The binder covered a mostly helical surface of the heme-degrading monooxygenase HmoA from Bosea sp. OK403. On that surface, arginine and lysine side chains lay among hydrophobic and polar ones. All structures and outcomes described here were predicted by computer, and none was measured in an assay.

Target sequence: MIVTVLRSRLKPGVQDEYGPAAQRMSERARTMPGYVSHKGFVADDGERVTIVEFETEEALNQWRVDIEHREAKKRGFENFYSEFKYQICSVIRARAWLAKAPPGKAG

Starting binder, an 81-residue minibinder: QPPADPYRVFRRLQEAGITVAELKKAVAEETGESGEEAVDRLIDRMDRPGRFNGKTPEERAIAALARRFLAIVERLARERQ

A model of the two together, with the target as the first chain:
């Protein structure tokens, strides 16, 4: 499993344009072979983190070279981002847990 | 016609339905074990801001790799037809 961590900040006044652009790239990523997940977060100070997961580094590389993705990233550098840094990480250890729904929930 | 750059290589690769893994294998067969790292250098360049124009020493080296890899992509594309 490969995890990418994109940390960014937006230029002032671009939030309304950025949201739909980011959504289109999230939708595109889901079509890529080996896609696992894509989720964005915004911190209280406005910093954004996007976490994208792929099954293998090979699958991630196919996403990294996707021309629609490259065009969108180029637009991001030009128009949206005031800060951008990017890490590609292998997962050394993972565990997951989900709380069960309470019993006796009415219909 | 402008010289080859990383975008042109991968645009052609996508048009031909060739995967990055297939390109890495073909590059390694022609140039030895360092082929995967050279492909990664092209991919990494697309992750940096700024236009690629091939004028710095680093960008000239990347353009030379892109020319070589574009030729390999064209050969692979012919083999699939």
């Amino acid at each position: 499993m490969i995890v990418t961590v994109l940390r960014s900040r937006l230029k002032p006044g671009v939030q309304d344009e950025y949201g739909p652009a980011a959504q289109r790239m999230s939708e595109r990523a889901r079509t890529m072979p080996g896609y696992v997940s894509h989720k964005g977060f915004v911190a209280d100070d406005g910093e954004r983190v996007t976490i994208v997961e792929f099954e293998t580094e090979e699958a991630l590389n196919q996403w990294r070279v996707d021309i629609e993705h490259r065009e969108a990233k180029k637009r991001g550098f030009e128009n949206f981002y005031s800060e951008f840094k990017y890490q590609i990480c292998s997962v050394i250890r993972a565990r997951a847990w989900l709380a069960k729904a309470p019993p006796g929930k009415a219909g | 016609q402008p010289p080859a750059d990383p975008y042109r290589v991968f645009r052609r690769l996508q048009e031909a339905g060739i995967t990055v893994a297939e390109l890495k294998k073909a590059v390694a067969e022609e140039t030895g074990e360092s082929g995967e790292e050279a492909v990664d250098r092209l991919i990494d360049r697309m992750d940096r801001p700024g236009r690629f124009n091939g004028k710095t020493p680093e960008e000239r080296a990347i353009a030379a790799l892109a020319r070589r890899f574009l030729a390999i992509v064209e050969r692979l594309a012919r083999e699939r037809q």

In the starting model, the binder's first helix lay against target V65, I67 and R70. Its second helix met target N61, Q62 and V65, its third offered aspartates to target R64, R70 and K73, and the following loop reached target F77. At each step, a script made substitutions in the best binder so far, the incumbent, and the variant was compared with it.

## Step 1: Binder positions 11 and 20

R11→F with V20→S was predicted to be severely damaging. The variant could not be placed reliably on the target. R11 had lain against target I67 and formed a salt bridge with E71, while V20 had nestled among target N61, Q62 and V65. Phenylalanine cannot pair with an acid, and serine offers little hydrophobic surface, but either change could have been responsible. The starting design remained the incumbent.

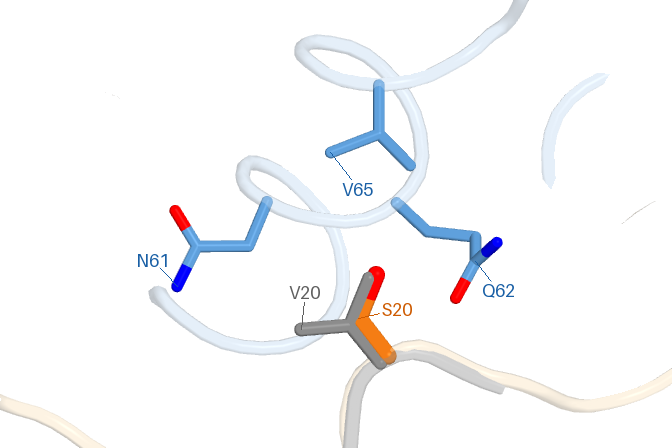
V20→S laid onto the earlier design's pose near target N61, Q62 and V65, with the old side chain gray, the new one orange and target residues blue. Throughout, dashed lines are the polar contacts of just the one model drawn; the text counts only contacts that most of the models share.

## Step 2: Binder positions 7 and 11

Y7→E and R11→V were predicted to be tolerated, with about the same result as the incumbent. Glutamate kept the tyrosine's contact with target R70 and added salt bridges to R70 and K74. Valine still touched target I67 but gave up the pairing with E71. A gain and a loss may have cancelled, and neither substitution was kept.

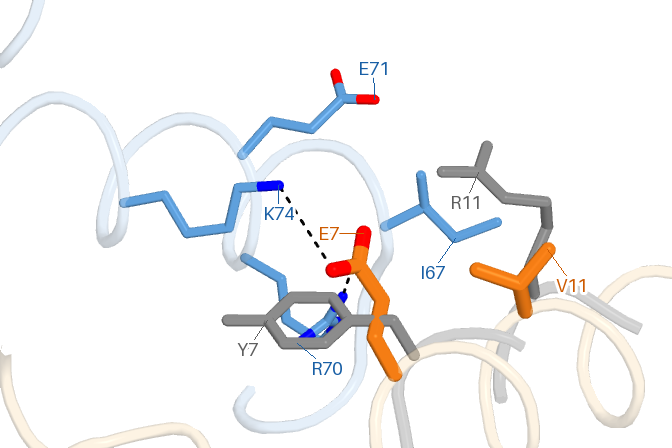
Y7→E and R11→V with target I67, R70, E71 and K74.

## Step 3: Binder positions 43 and 49

With I43→W and P49→F, the modelled interaction became far weaker. No dependable binding arrangement emerged. I43 had fitted against target N61, R64 and V65, and loop residue P49 against target F77. Large aromatic rings may have crowded these sites, and removing proline may have loosened the loop. The pair was discarded.

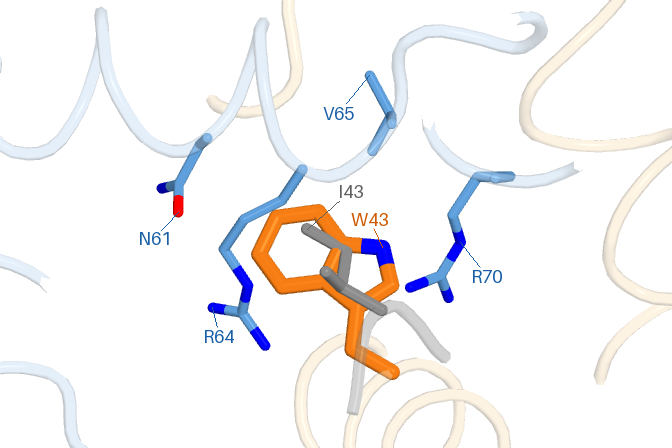
I43→W with target N61, R64, V65 and R70.

## Step 4: Binder position 10

F10→L alone weakened the modelled interaction. Leucine touched target V65, as phenylalanine had, and also reached R70. However, binder I43 lost contact with target N61, and binder M46 with target V65. The flat ring probably supported the surrounding packing in a way leucine could not, so F10 stayed.

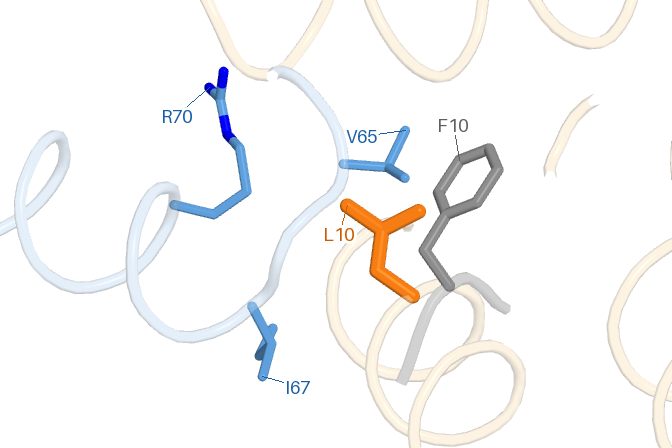
F10→L with target V65, I67 and R70.

## Step 5: Binder positions 10 and 18

Combining F10→L with I18→T was predicted to be damaging. L10 made the same contacts as before, with the same losses at binder I43 and M46. In the loop, I18 had only grazed target Q62, and threonine made no lasting contact. A new salt bridge from binder D40 to target R64 did not make up the difference, and the incumbent stood.

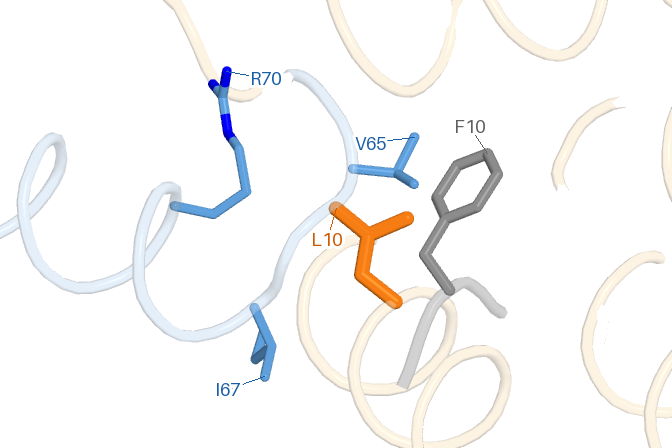
F10→L beside target V65, I67 and R70.

## Step 6: Binder position 11

R11→S was predicted to be advantageous. Serine gave up the arginine's contacts with target I67 and E71 and instead formed a hydrogen bond with target R70. That arginine in turn lost its bond to the backbone of binder M46 and its salt bridge with binder D47. A small neutral side chain may have suited the neighbourhood of R70 better than another long, positive one. Despite the lost salt bridges, this variant became the incumbent.

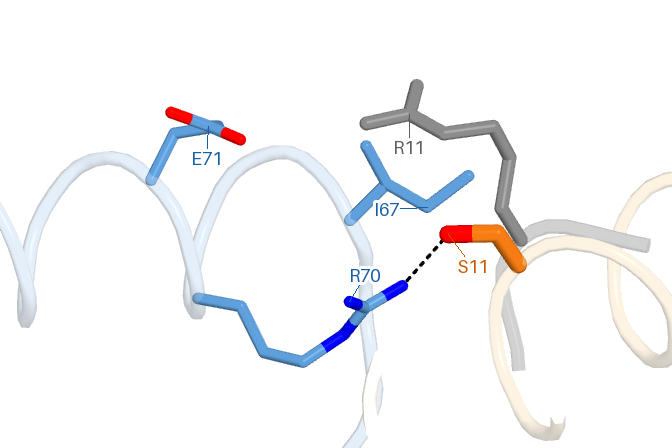
R11→S with target I67, R70 and E71.

## Step 7: Binder positions 46 and 49

The pair M46→W and P49→I made the modelled interaction much weaker. The binder's position on the target became uncertain. Flexible M46 had lain against target V65 and R70, where a rigid indole may not have fitted. The proline that met target F77 was removed too, so the cause could not be assigned. Neither change was retained.

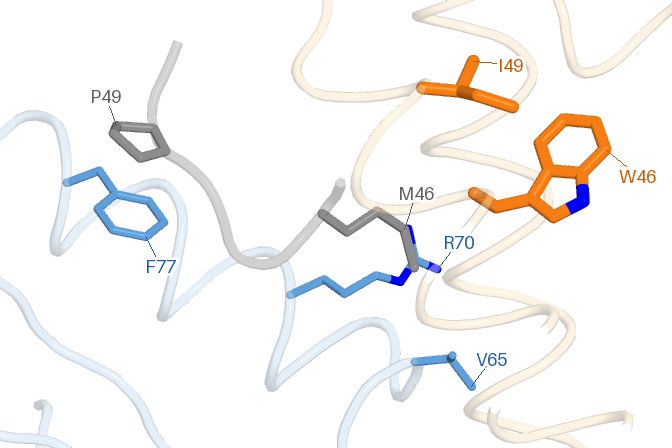
M46→W and P49→I laid onto the earlier design's pose, with target V65, R70 and F77.

## Step 8: Binder positions 10 and 47

F10→V together with D47→E was predicted to be damaging. Glutamate preserved the aspartate's salt bridges to target R64 and K73 and its contact with Y86, and lay more closely against K73. Valine touched target V65 and R70, and binder T19 met target Q62, but binder I43 again left target N61. That echo of step 4 suggested the missing ring as the cause, although D47→E was never tested alone. The incumbent was unchanged.

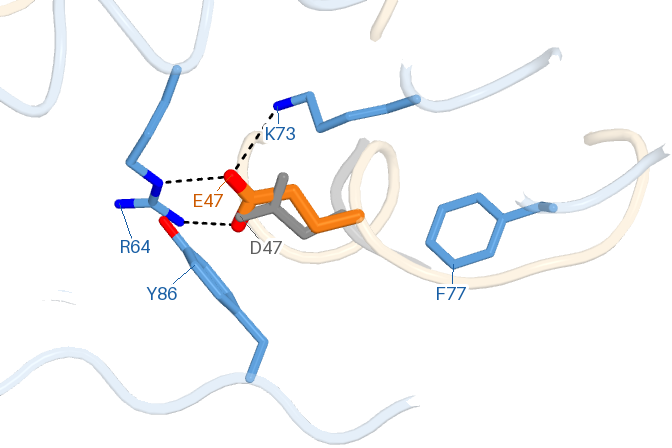
D47→E with target R64, K73, F77 and Y86.

## Step 9: Binder position 10

On its own, F10→I gave a weaker modelled interaction. Isoleucine added target R70 to the existing V65 contact, and binder T19 touched target Q62. Meanwhile, binder Q14 lost its hydrogen bond to the backbone of target I67, and binder I43 parted from target N61. Hydrophobicity alone seemed insufficient to replace the shape of phenylalanine, which was kept.

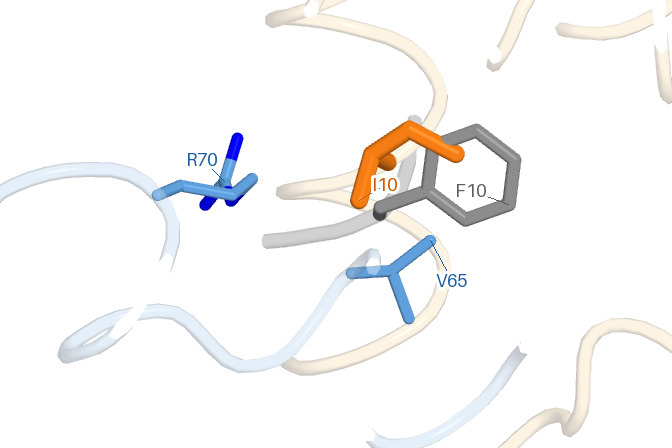
F10→I with target V65 and R70.

## Step 10: Binder positions 43 and 44

I43→Q and D44→W were predicted to be highly damaging. The model offered no trustworthy complex. Glutamine put a polar amide where isoleucine had met target N61, R64 and V65, while tryptophan removed the charge that had paired with R64. Either could have undermined the third helix's hold, and both were dropped.

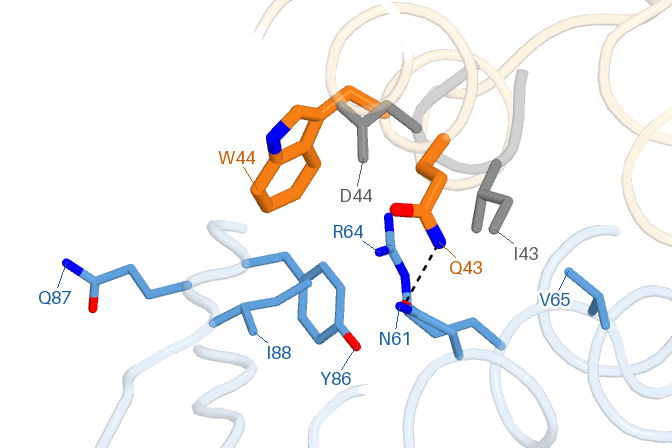
I43→Q and D44→W with target N61, R64, V65 and Y86.

## Step 11: Binder positions 11 and 43

The modelled interaction weakened sharply with S11→E and I43→N. Again the binder had no well-defined placement. Glutamate replaced the small hydrogen-bond partner of target R70, possibly bringing negative charge near target E71. Asparagine removed hydrophobic surface from beside target V65. Their effects could not be separated, and the incumbent held.

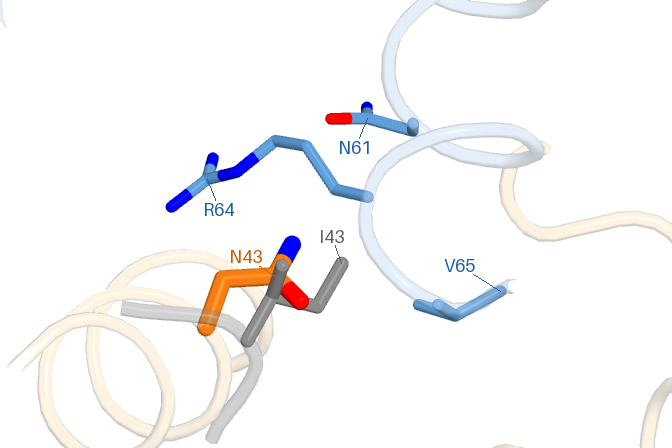
I43→N with target N61, R64 and V65.

## Step 12: Binder positions 10 and 40

F10→Y plus D40→N was predicted to be damaging. Tyrosine kept the contact with target V65. Asparagine removed a negative charge near target E57 and only brushed E57 and N61, but binder E36 now approached that same acid. The backbone of binder Y7 gained a hydrogen bond to target R70. The new repulsion or the tyrosine hydroxyl may have been costly, though the contacts did not settle it. The variant was set aside.

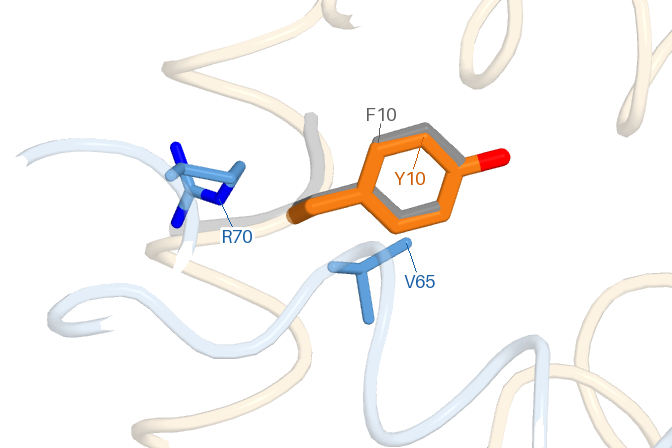
F10→Y with target V65 and R70.

## Step 13: Binder position 14

Q14→R by itself was predicted to be severely damaging. Arginine still lay against target I67 but lost the glutamine's hydrogen bond to that residue's backbone. The amide probably had the right length and geometry for this bond, and extra positive charge may have been unwelcome on an already basic surface. Q14 was retained.

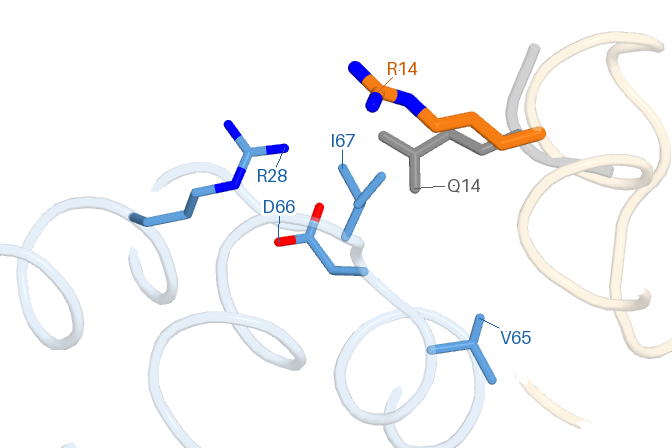
Q14→R with target R28, V65, D66 and I67.

## Step 14: Binder positions 7 and 53

With Y7→D and N53→T, the modelled interaction grew stronger. Tyrosine had simply rested against target R70. Aspartate formed salt bridges with target R70 and K74 and a backbone hydrogen bond to R70, though it sat near the like-charged target E71. Loop position 53 had no persistent target contact before or after. Charge pairing was the likelier explanation, but an indirect effect of T53 remained possible. Both entered the new incumbent.

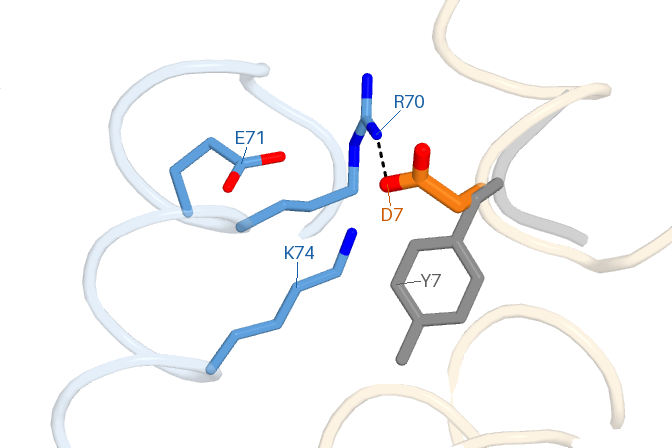
Y7→D with target R70, E71 and K74.

## Step 15: Binder positions 7 and 40

D7→Y with D40→L weakened the modelled interaction. The restored tyrosine lay against target R70 and kept the backbone hydrogen bond, but the salt bridges to R70 and K74 vanished. Leucine, like D40, skimmed target N61, and also brushed R64. Binder Q14 gained a hydrogen bond to target D66, while binder E36 came unfavorably near target E57. The result was consistent with a useful acid at position 7, without isolating it. The incumbent kept D7 and D40.

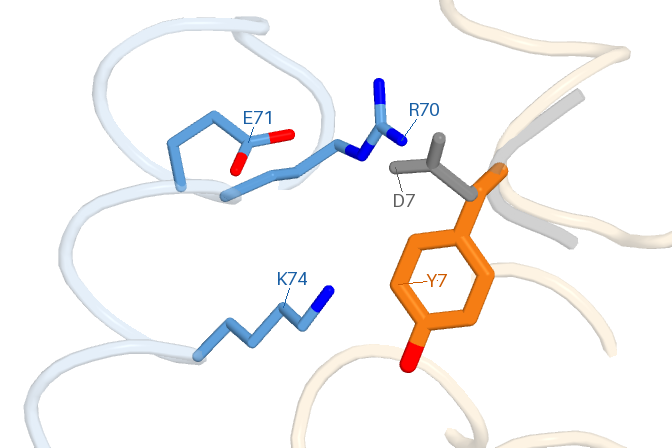
D7→Y with target R70, E71 and K74.

## Step 16: Binder positions 13 and 46

L13→A and M46→L were together predicted to be advantageous. Neither residue at position 13 held a contact with the target, and L46 met target V65 and R70 just as methionine had. Binder D7 no longer sat close to target E71. That relief, or the less flexible leucine, may have helped, but the contacts explained little. Both substitutions were carried forward.

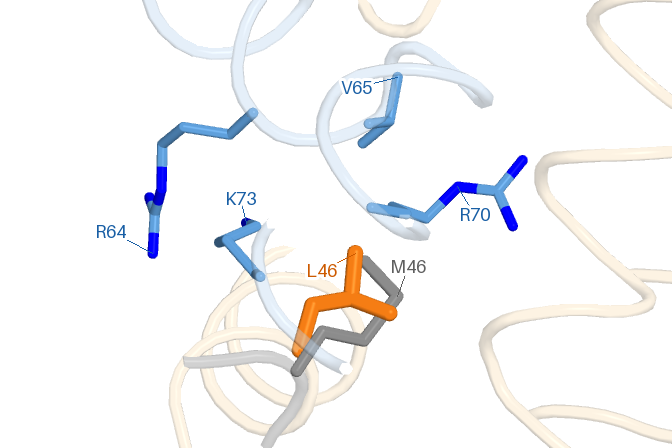
M46→L with target R64, V65, R70 and K73.

## Step 17: Binder positions 10 and 20

F10→I paired with V20→I left the modelled interaction far weaker. I10 touched target V65 and R70. I20 kept target N61 and V65 but lost the valine's contact and backbone hydrogen bond with Q62. Binder Q14 left target I67, bonding instead to target R70 and the V65 backbone. Binder I43 lost target N61, while binder A21 gained target E58. The drop exceeded that for F10→I in an earlier incumbent, hinting that position 20 had little spare room. The pair was rejected.

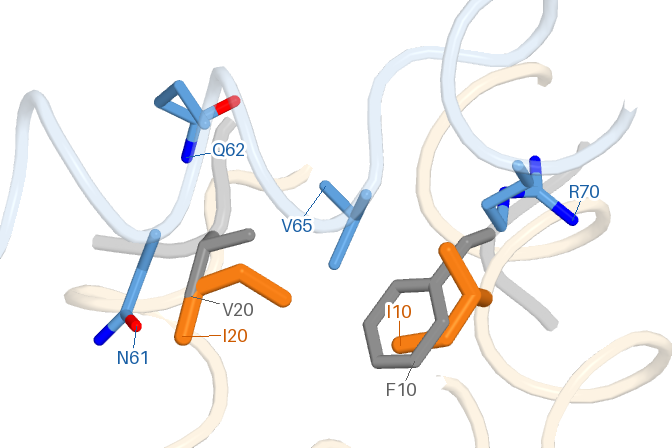
V20→I and F10→I with target N61, Q62, V65 and R70.

## Step 18: Binder positions 43 and 49

I43→L and P49→S were predicted to be damaging. Leucine kept target N61 and gained a backbone hydrogen bond to R64, but lost the isoleucine's packing against R64 and V65. Serine still touched target F77. Binder A21 met target E58, and binder D40 came near the like-charged target E57. Isoleucine's branching may have fitted better, though losing proline could also have mattered. The incumbent stayed.

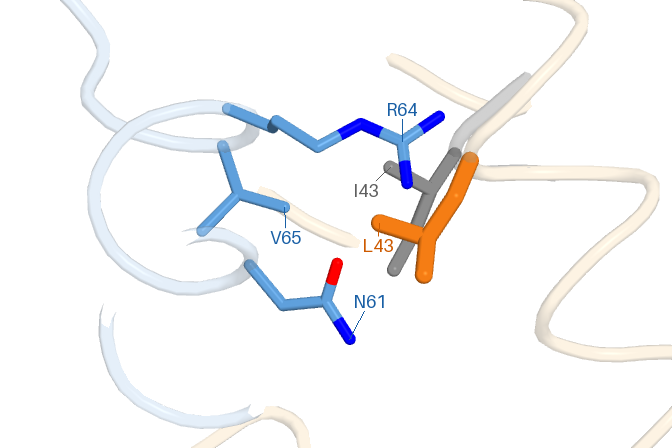
I43→L with target N61, R64 and V65.

## What this target wanted from a binder

The best design came from step 16 and carried Y7→D, R11→S, L13→A, M46→L and N53→T. Its modelled interaction was far stronger than that of the start, and its interface was predicted with confidence.

Final binder: QPPADPDRVFSRAQEAGITVAELKKAVAEETGESGEEAVDRLIDRLDRPGRFTGKTPEERAIAALARRFLAIVERLARERQ

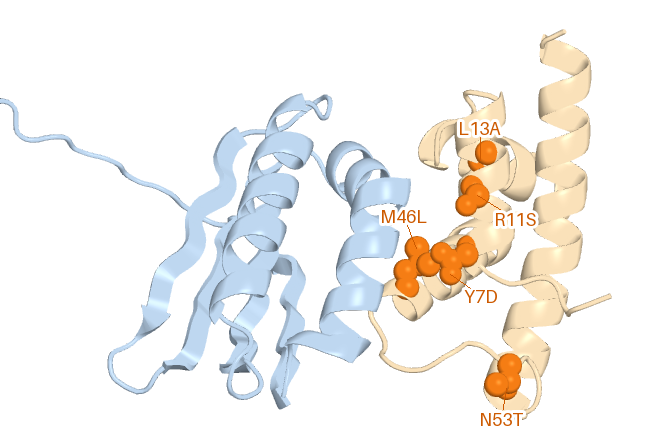
The whole final complex, with the target pale blue, the binder pale orange and side chains that differ from the start as orange spheres.

The predictions favored a closely fitted hydrophobic cluster around target V65, made of binder F10, V20, I43 and L46. Around it, they favored binder acids facing the target's basic residues: D7 toward R70 and K74, D44 toward R64, and D47 toward R64 and K73. Neutral hydrogen bonders suited the first helix, with binder S11 meeting target R70 and binder Q14 meeting the backbone of target I67. Binder P49 against target F77 completed the site.

The clearest things to avoid, because they were tested alone, were leucine or isoleucine at binder position 10 and arginine at 11 or 14. Variants that altered V20, I43, D44 or P49, or put tryptophan at 46, also fared worse, though always with a second substitution present. Overall, the predictions favored preserving the shape of the central cluster while tuning the charges at its rim.